# Nanobody mutations against a Bacilli CRM domain protein

This site on a CRM domain-containing protein from Bacilli posed a mixed chemical problem: hydrophobic strand residues lay among polar loops and helices bearing long, basic side chains. A binder had to cover the greasy surface while compensating nearby polar groups for the water they lost.

Target sequence: MNLTGKQKRFLRSKAHHLNPIFQIGKNGLNKEVIVQINEALEKRELIKVGLLQNTDEVAQDVADALEKEIGCNAVQVIGRVIVLFKKSNQEKYQRISTEIPRAK

Starting nanobody: QVQLQESGGGLEQPGGSLRLSCATSGVSVSKLGNGWYRQAPGKQRELVATFNFGGSIEYADFVEGRFTISRDNAKNTVYLQMNGLRPEDTAVYYCHAIDLDGDDPDDPDYWGQGTQVTVSS

Predicted complex (target, then binder):
């Protein structure tokens, strides 16, 4: 899961047109939310998570917690949006990870 | 293929109520993330309420407890109960779904055609 700068730029470009697939608001980040975000990463590999204006959570802190708890990469944090990447364990879902430029 | 059809919009007075419905086909709503968005003329589309996959529910700040999102799995339908309507709630309301198992690798989102909600001033 160590991504180069080139690989992060690729992932950010790939994510540009995505909408958040999960919203964090008043209920905050908890164990069930973390599990559900990890399940989404297993199927999509690259997702956006949104923080609603009514959350007490700080986007960078949420990104750090998700990296720690899931073992994913937060490849971008802009405002209230977090872009996450994790290579799927199932080959049938490995679409984004097969397109990542190789490290040199 | 997920297909979404909204209904229940209309004209209402301030303080009134409406219930929006989103009939869903192609996939069980229990396997989807669901949401309601709205777009007023000249404004960007904005989230109103979301029923995240796994069951957590979140609302936009402006909802202030007036709206409730819910799901009826037997009818494969998502609802938005709108109470305490205000003129600023006037917008086209769109049903939204996320299918993580869908065939499009780049776009898991599905949208309805929208239903107009108008609250008189």
């Amino acid at each position: 899961m160590n991504l180069t700068g080139k690989q992060k730029r690729f992932l950010r470009s790939k994510a540009h047109h995505l909408n958040p697939i999960f919203q964090i608001g008043k209920n905050g980040l908890n164990k069930e939310v973390i599990v559900q975000i990890n399940e989404a990463l297993e199927k999509r590999e690259l997702i956006k998570v949104g923080l609603l204006q009514n959350t007490d959570e700080v986007a960078q802190d949420v990104a750090d917690a998700l990296e720690k708890e899931i073992g994913c990469n937060a490849v971008q944090v802009i405002g209230r949006v977090i872009v996450l990447f994790k290579k799927s364990n199932q080959e049938k879902y490995q679409r984004i990870s097969t397109e990542i430029p190789r490290a040199k | 293929q997920v297909q979404l059809q909204e209904s229940g919009g209309g004209l209402e007075q301030p303080g009134g109520s409406l219930r929006l419905s989103c009939a869903t086909s192609g996939v069980s709503v229990s396997k989807l993330g669901n949401g309601w968005y709205r777009q007023a003329p000249g404004k960007q589309r904005e989230l109103v309420a979301t029923f995240n996959f796994g069951g957590s529910i979140e609302y936009a700040d402006f909802v202030e407890g007036r709206f409730t999102i819910s799901r009826d799995n037997a009818k494969n339908t998502v609802y938005l109960q709108m109470n305490g309507l205000r003129p600023e709630d006037t917008a086209v309301y769109y049903c939204h779904a996320i299918d993580l198992d869908g065939d499009d690798p780049d776009d898991p989102d599905y949208w309805g055609q929208g239903t107009q909600v108008t609250v008189s001033s």

All structures and outcomes here came from computation, and none was measured. Numbering runs sequentially along each chain rather than following an antibody scheme. Each round was compared with the parent, the best design up to that point.

## Round 1: E58V+P108D

The E58V+P108D variant was predicted to bind worse, so the parent stayed. In CDR2, Glu58 had hydrogen-bonded to target Asn27 and the backbone of Gly25 and Lys26. Valine offered only packing, and neighbouring binder residues Ile57 and Tyr59 lost backbone hydrogen bonds. Asp108 in CDR3 gained a salt bridge with target Arg44, which apparently could not compensate.

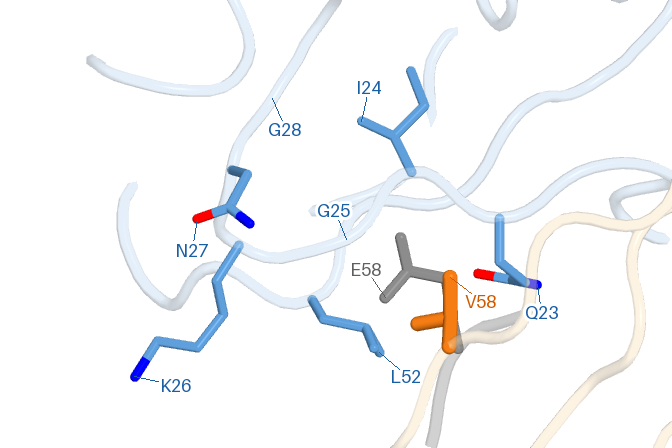
E58V near target Gly25, Lys26 and Asn27, with the old side chain gray, the new one orange and target residues blue. Here and below, any dashes link polar atoms that lie close in one sampled model; the description keeps to bonds found in a majority of the models.

## Round 2: N52L+E58Q

The N52L+E58Q variant showed far poorer predicted binding and was dropped. Asn52 in CDR2 had rested against target Phe22 and hydrogen-bonded to the Gln23 backbone. A leucine side chain cannot make that bond, and glutamine removed the charge at binder position 58. The complex could not be modelled reliably, leaving the cause unresolved.

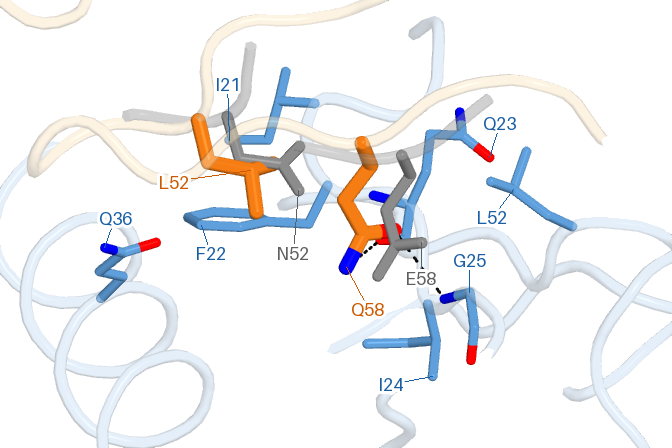
N52L+E58Q near target Phe22, Gln23 and Gly25.

## Round 3: G102S+D109F

G102S+D109F was rated a probable improvement in predicted binding and became the parent. In CDR3, Gly102 had lacked a stable contact, whereas Ser102 made backbone hydrogen bonds with target Arg44 and Arg95. Phe109 exchanged aspartate's hydrogen bond to target Asn19 for packing against Asn19 and Ile21, a reasonable setting for an aromatic ring. Binder Leu100, Asp101 and Asp103 also gained hydrogen bonds, suggesting a better-seated loop, although neither mutation could be credited alone.

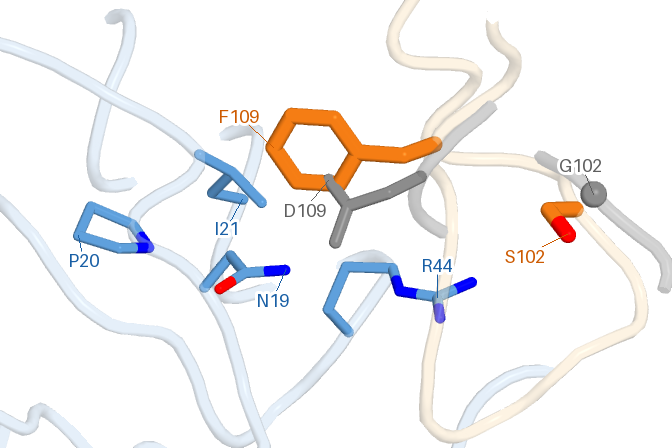
G102S+D109F near target Asn19, Ile21 and Arg44.

## Round 4: D107L

Introducing D107L gave no real shift in predicted binding, and it was not kept. Asp107 in CDR3 had only grazed target Arg44, while leucine lay against both Ile21 and Arg44. Binder Pro105 and Pro108 lost their Arg44 contacts, however, and Asp101 lost its bond to target Tyr93, plausibly cancelling the gain.

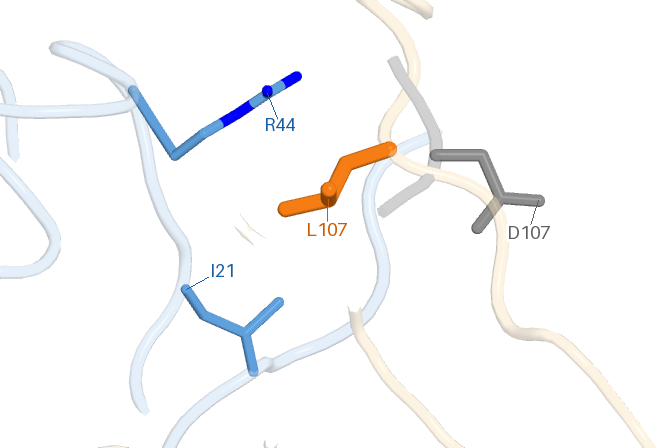
D107L beside target Ile21 and Arg44.

## Round 5: F53P

Once F53P was in the sequence, predicted affinity was higher, and the mutation was carried forward. The parent's Phe53 in CDR2 had merely brushed target Phe22, Gln36 and Glu39. Proline settled against Phe22, so its compact ring may have fitted better or steadied the loop.

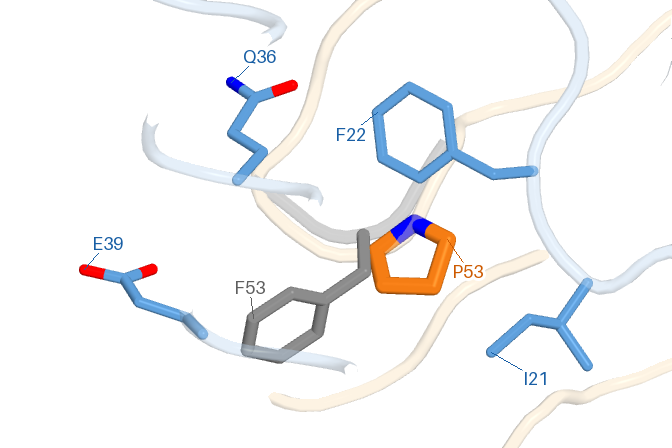
F53P near target Phe22, Gln36 and Glu39.

## Round 6: N52F+Y59W

In the N52F+Y59W variant, modelled recognition of the target was poorer, and the parent stayed. Phe52 contacted target Phe22 and Gln36 but gave up the hydrogen bond to the Gln23 backbone. Binder Gly54 and Ser56 lost their bonds to target Gln36, though Pro53 gained one. Trp59 kept tyrosine's backbone bond to target Asn54, making position 52 the likelier, but unproven, cause.

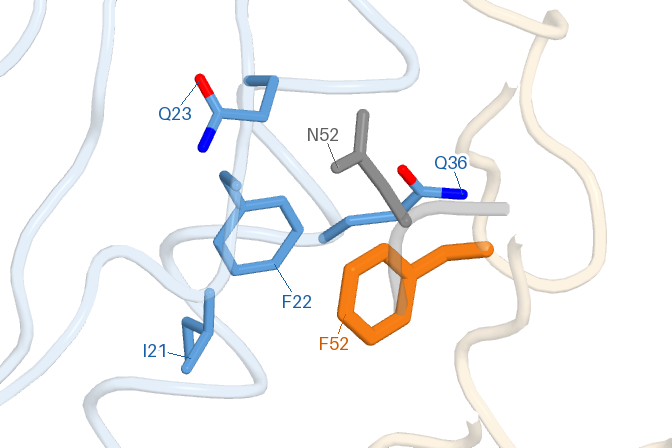
N52F near target Phe22, Gln23 and Gln36.

## Round 7: D103P

The D103P variant was predicted to bind better and became the parent. Asp103 in CDR3 had made a salt bridge and a backbone hydrogen bond with target Arg95, which proline scarcely reached. Binder Asp106 gained contact with target His17. These contacts did not readily explain the improvement; proline may have favored a useful loop shape.

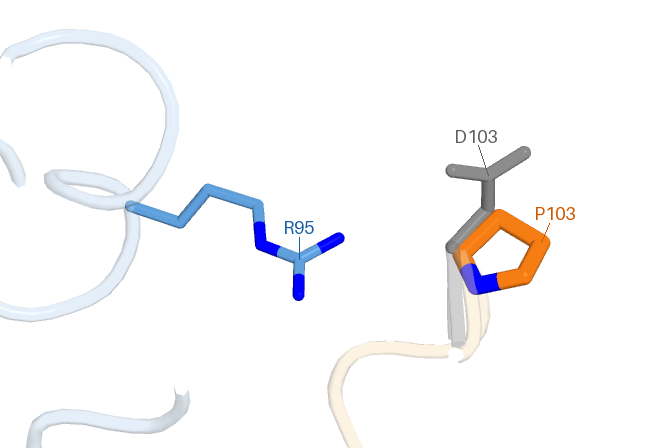
D103P beside target Arg95.

## Round 8: S56K+P108R

The S56K+P108R variant showed much poorer predicted binding and was discarded. Lys56 traded serine's hydrogen bond to target Gln36 for a salt bridge with Glu32, while binder Gly54 and Ile57 lost backbone bonds. Arg108 retained little of proline's packing against target Arg44. Both a disturbed CDR2 and repulsion between the arginines could have contributed.

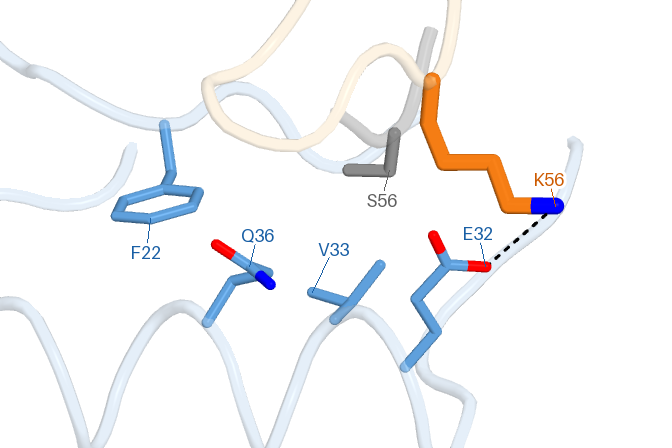
S56K near target Glu32 and Gln36.

## Round 9: G54D

G54D was computed to be a far worse binder and was dropped. Gly54 in CDR2 had bonded through its backbone to target Gln36. Aspartate instead pressed against Phe22 and Gln36, and binder Ser56 also lost its Gln36 bond. Despite new bonds from binder Glu58 to target Asn27, this turn seemed to need glycine's small size or backbone freedom.

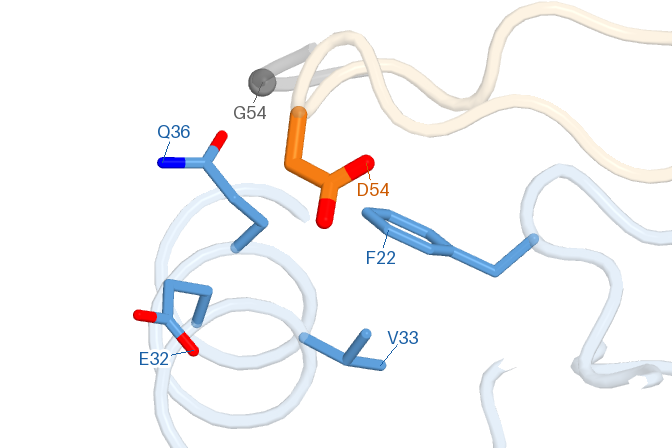
G54D near target Phe22 and Gln36.

## Round 10: N52R

Introducing N52R brought a steep decline in predicted binding, so the parent stayed. Asn52 had fitted against target Phe22 and Gln23 while bonding to the latter's backbone. No dependable arrangement emerged for the variant, but arginine was plausibly too long for a space suited to a short, neutral amide.

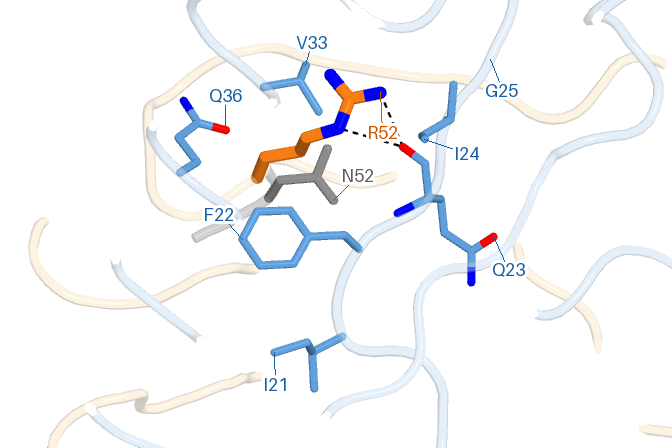
N52R near target Phe22, Gln23 and Ile24.

## Round 11: D106T

With D106T in the sequence, expected affinity was essentially unchanged, and the mutation was not kept. Asp106 in CDR3 had leaned on target His17, whereas threonine leaned on Leu18. One modest contact apparently replaced another, with little need for the charge.

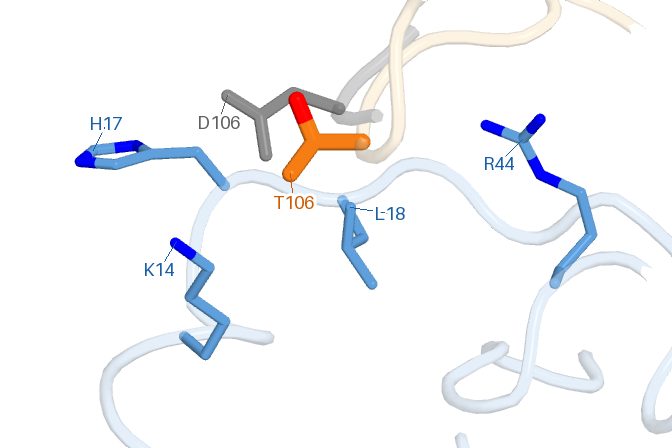
D106T near target His17 and Leu18.

## Round 12: L100G+S102A

In the L100G+S102A variant, predicted recognition was far poorer, and the parent stayed. Leu100 in CDR3 had covered target Ala40, Lys43 and Arg44, whose aliphatic portions suit a hydrophobic partner. Glycine kept only the backbone bond to Arg44. Ala102 made no lasting contact, and binder Asp101 lost its bond to target Tyr93. The missing leucine packing probably mattered, but its share was not isolated.

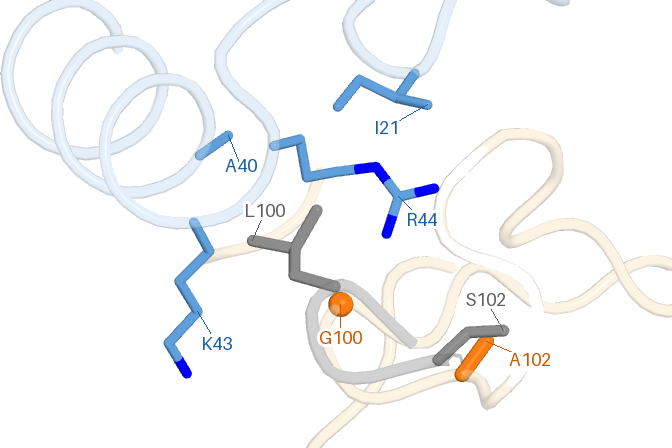
L100G+S102A near target Ala40, Lys43 and Arg44.

## Round 13: G55H

The G55H variant was expected to bind worse and was set aside. Glycine and histidine alike only skimmed target Gln36 from CDR2, while binder Asp106 lost contact with target His17. The contacts offered no clear explanation, though the turn may have preferred glycine's flexibility.

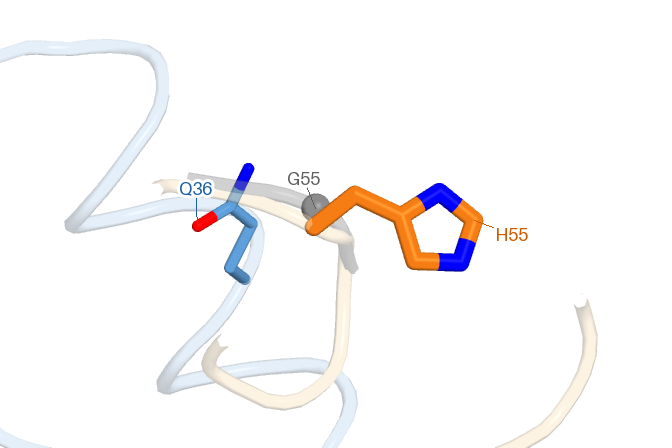
G55H beside target Gln36.

## Round 14: S56T

The S56T variant showed about the same predicted binding and was not adopted. Threonine preserved serine's hydrogen bond to target Gln36 and added packing against Glu32 and Gln36, while binder Asp106 lost its contact with target His17. Keeping the hydroxyl probably made the exchange tolerable.

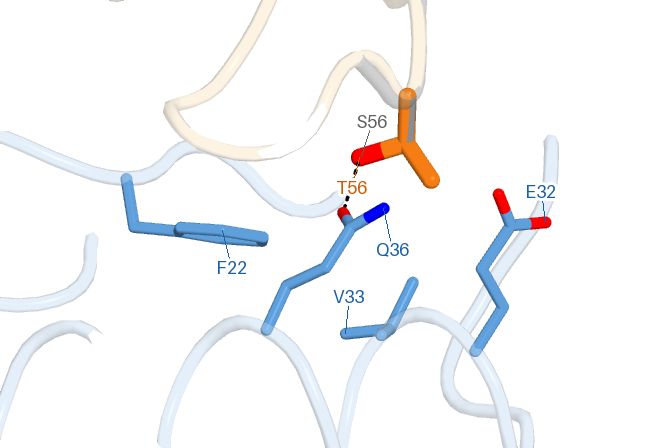
S56T near target Glu32 and Gln36.

## Round 15: E58L+P108R

E58L+P108R was modelled as a much worse binder and was dropped. Leu58 lay along target Gln23, Ile24 and Gly25 but could not replace glutamate's bonds to the Gly25 and Lys26 backbone. Binder Ile57, Tyr59 and Leu100 lost backbone bonds, and Arg108 again hardly reached target Arg44. The CDR2 losses resembled those of round 1, although either mutation could have caused the decline.

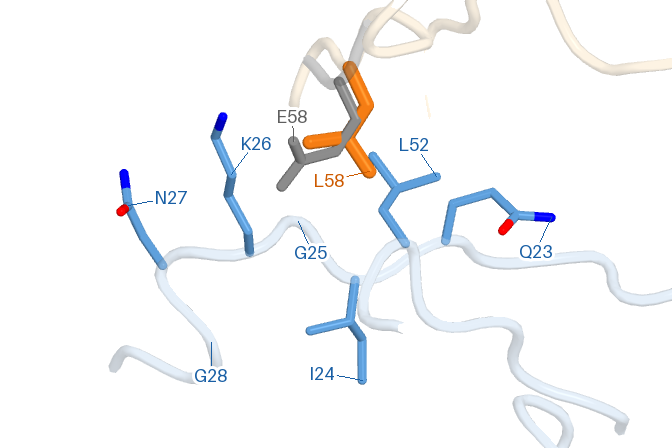
E58L near target Gln23, Ile24, Gly25 and Lys26.

## Round 16: N52E+D104W

Introducing N52E+D104W produced a large decline in computed binding, and the parent stayed. In CDR3, Asp104 had made a backbone bond to target Arg44. Tryptophan spread across target Lys14, Leu18, Arg44, Arg95 and Ile96 and formed a backbone bond with Lys43. Binder Glu52, however, lost asparagine's contact with target Phe22 and its bond to Gln23, while binder Leu47 and Thr50 also came away from Gln23. The broad new contact apparently could not offset these losses.

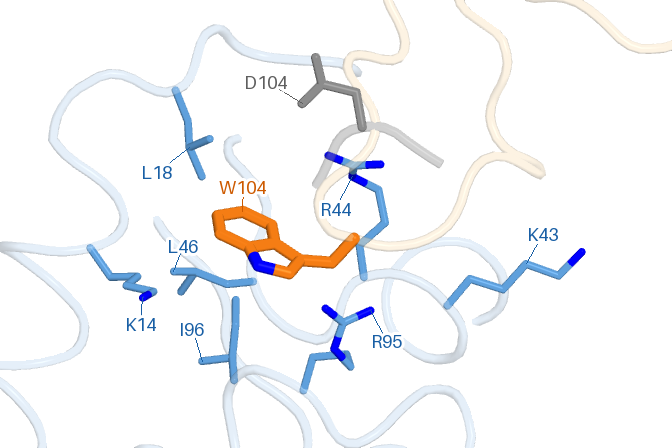
D104W near target Lys14, Leu18, Arg44 and Arg95, with the old binder laid onto the new pose.

## The resulting design: F53P+G102S+D103P+D109F

The best design was the parent established in round 7, which was predicted to bind far better than the start and had a confidently modelled interface.

Final sequence: QVQLQESGGGLEQPGGSLRLSCATSGVSVSKLGNGWYRQAPGKQRELVATFNPGGSIEYADFVEGRFTISRDNAKNTVYLQMNGLRPEDTAVYYCHAIDLDSPDPDDPFYWGQGTQVTVSS

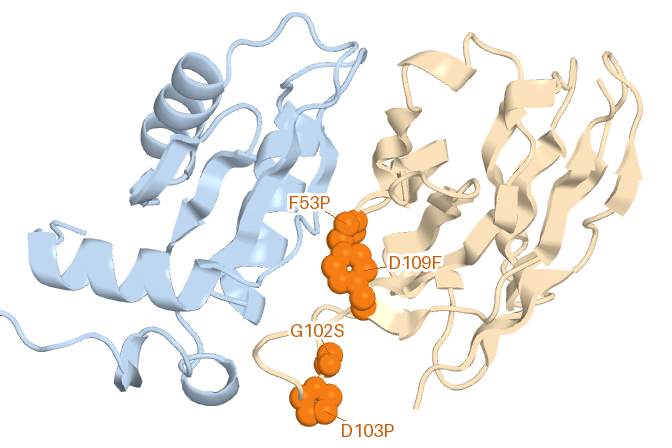
The final complex, with the target pale blue, the binder pale orange and the side chains of F53P+G102S+D103P+D109F as orange spheres.

## What the predictions favored

In CDR2, the predictions favored specific hydrogen bonding: a short amide at Asn52 for the target Gln23 backbone, a carboxylate at Glu58 for the target Gly25 and Lys26 backbone, and a small hydroxyl side chain at position 56 for target Gln36. The turn did best with Pro53 against target Phe22, followed by glycines at 54 and 55.

In CDR3, they favored hydrophobic cover from Leu100 on the target helix around Lys43 and from Phe109 on target Asn19 and Ile21. The preferred loop also carried Ser102, Pro103 and Pro108, surrounded target Arg44 with backbone hydrogen bonds, and paired Asp101 with target Lys43. Evidence for binder positions 58, 100, 102, 108 and 109 came only from paired mutations, and Asp101 was never varied.

The predictions argued against replacing binder Asn52 or Glu58, adding side chains at 54 or 55, stripping Leu100, or placing positive charge at 56 or 108. Extra packing or a new salt bridge did not rescue variants that disrupted the CDR2 hydrogen bonds.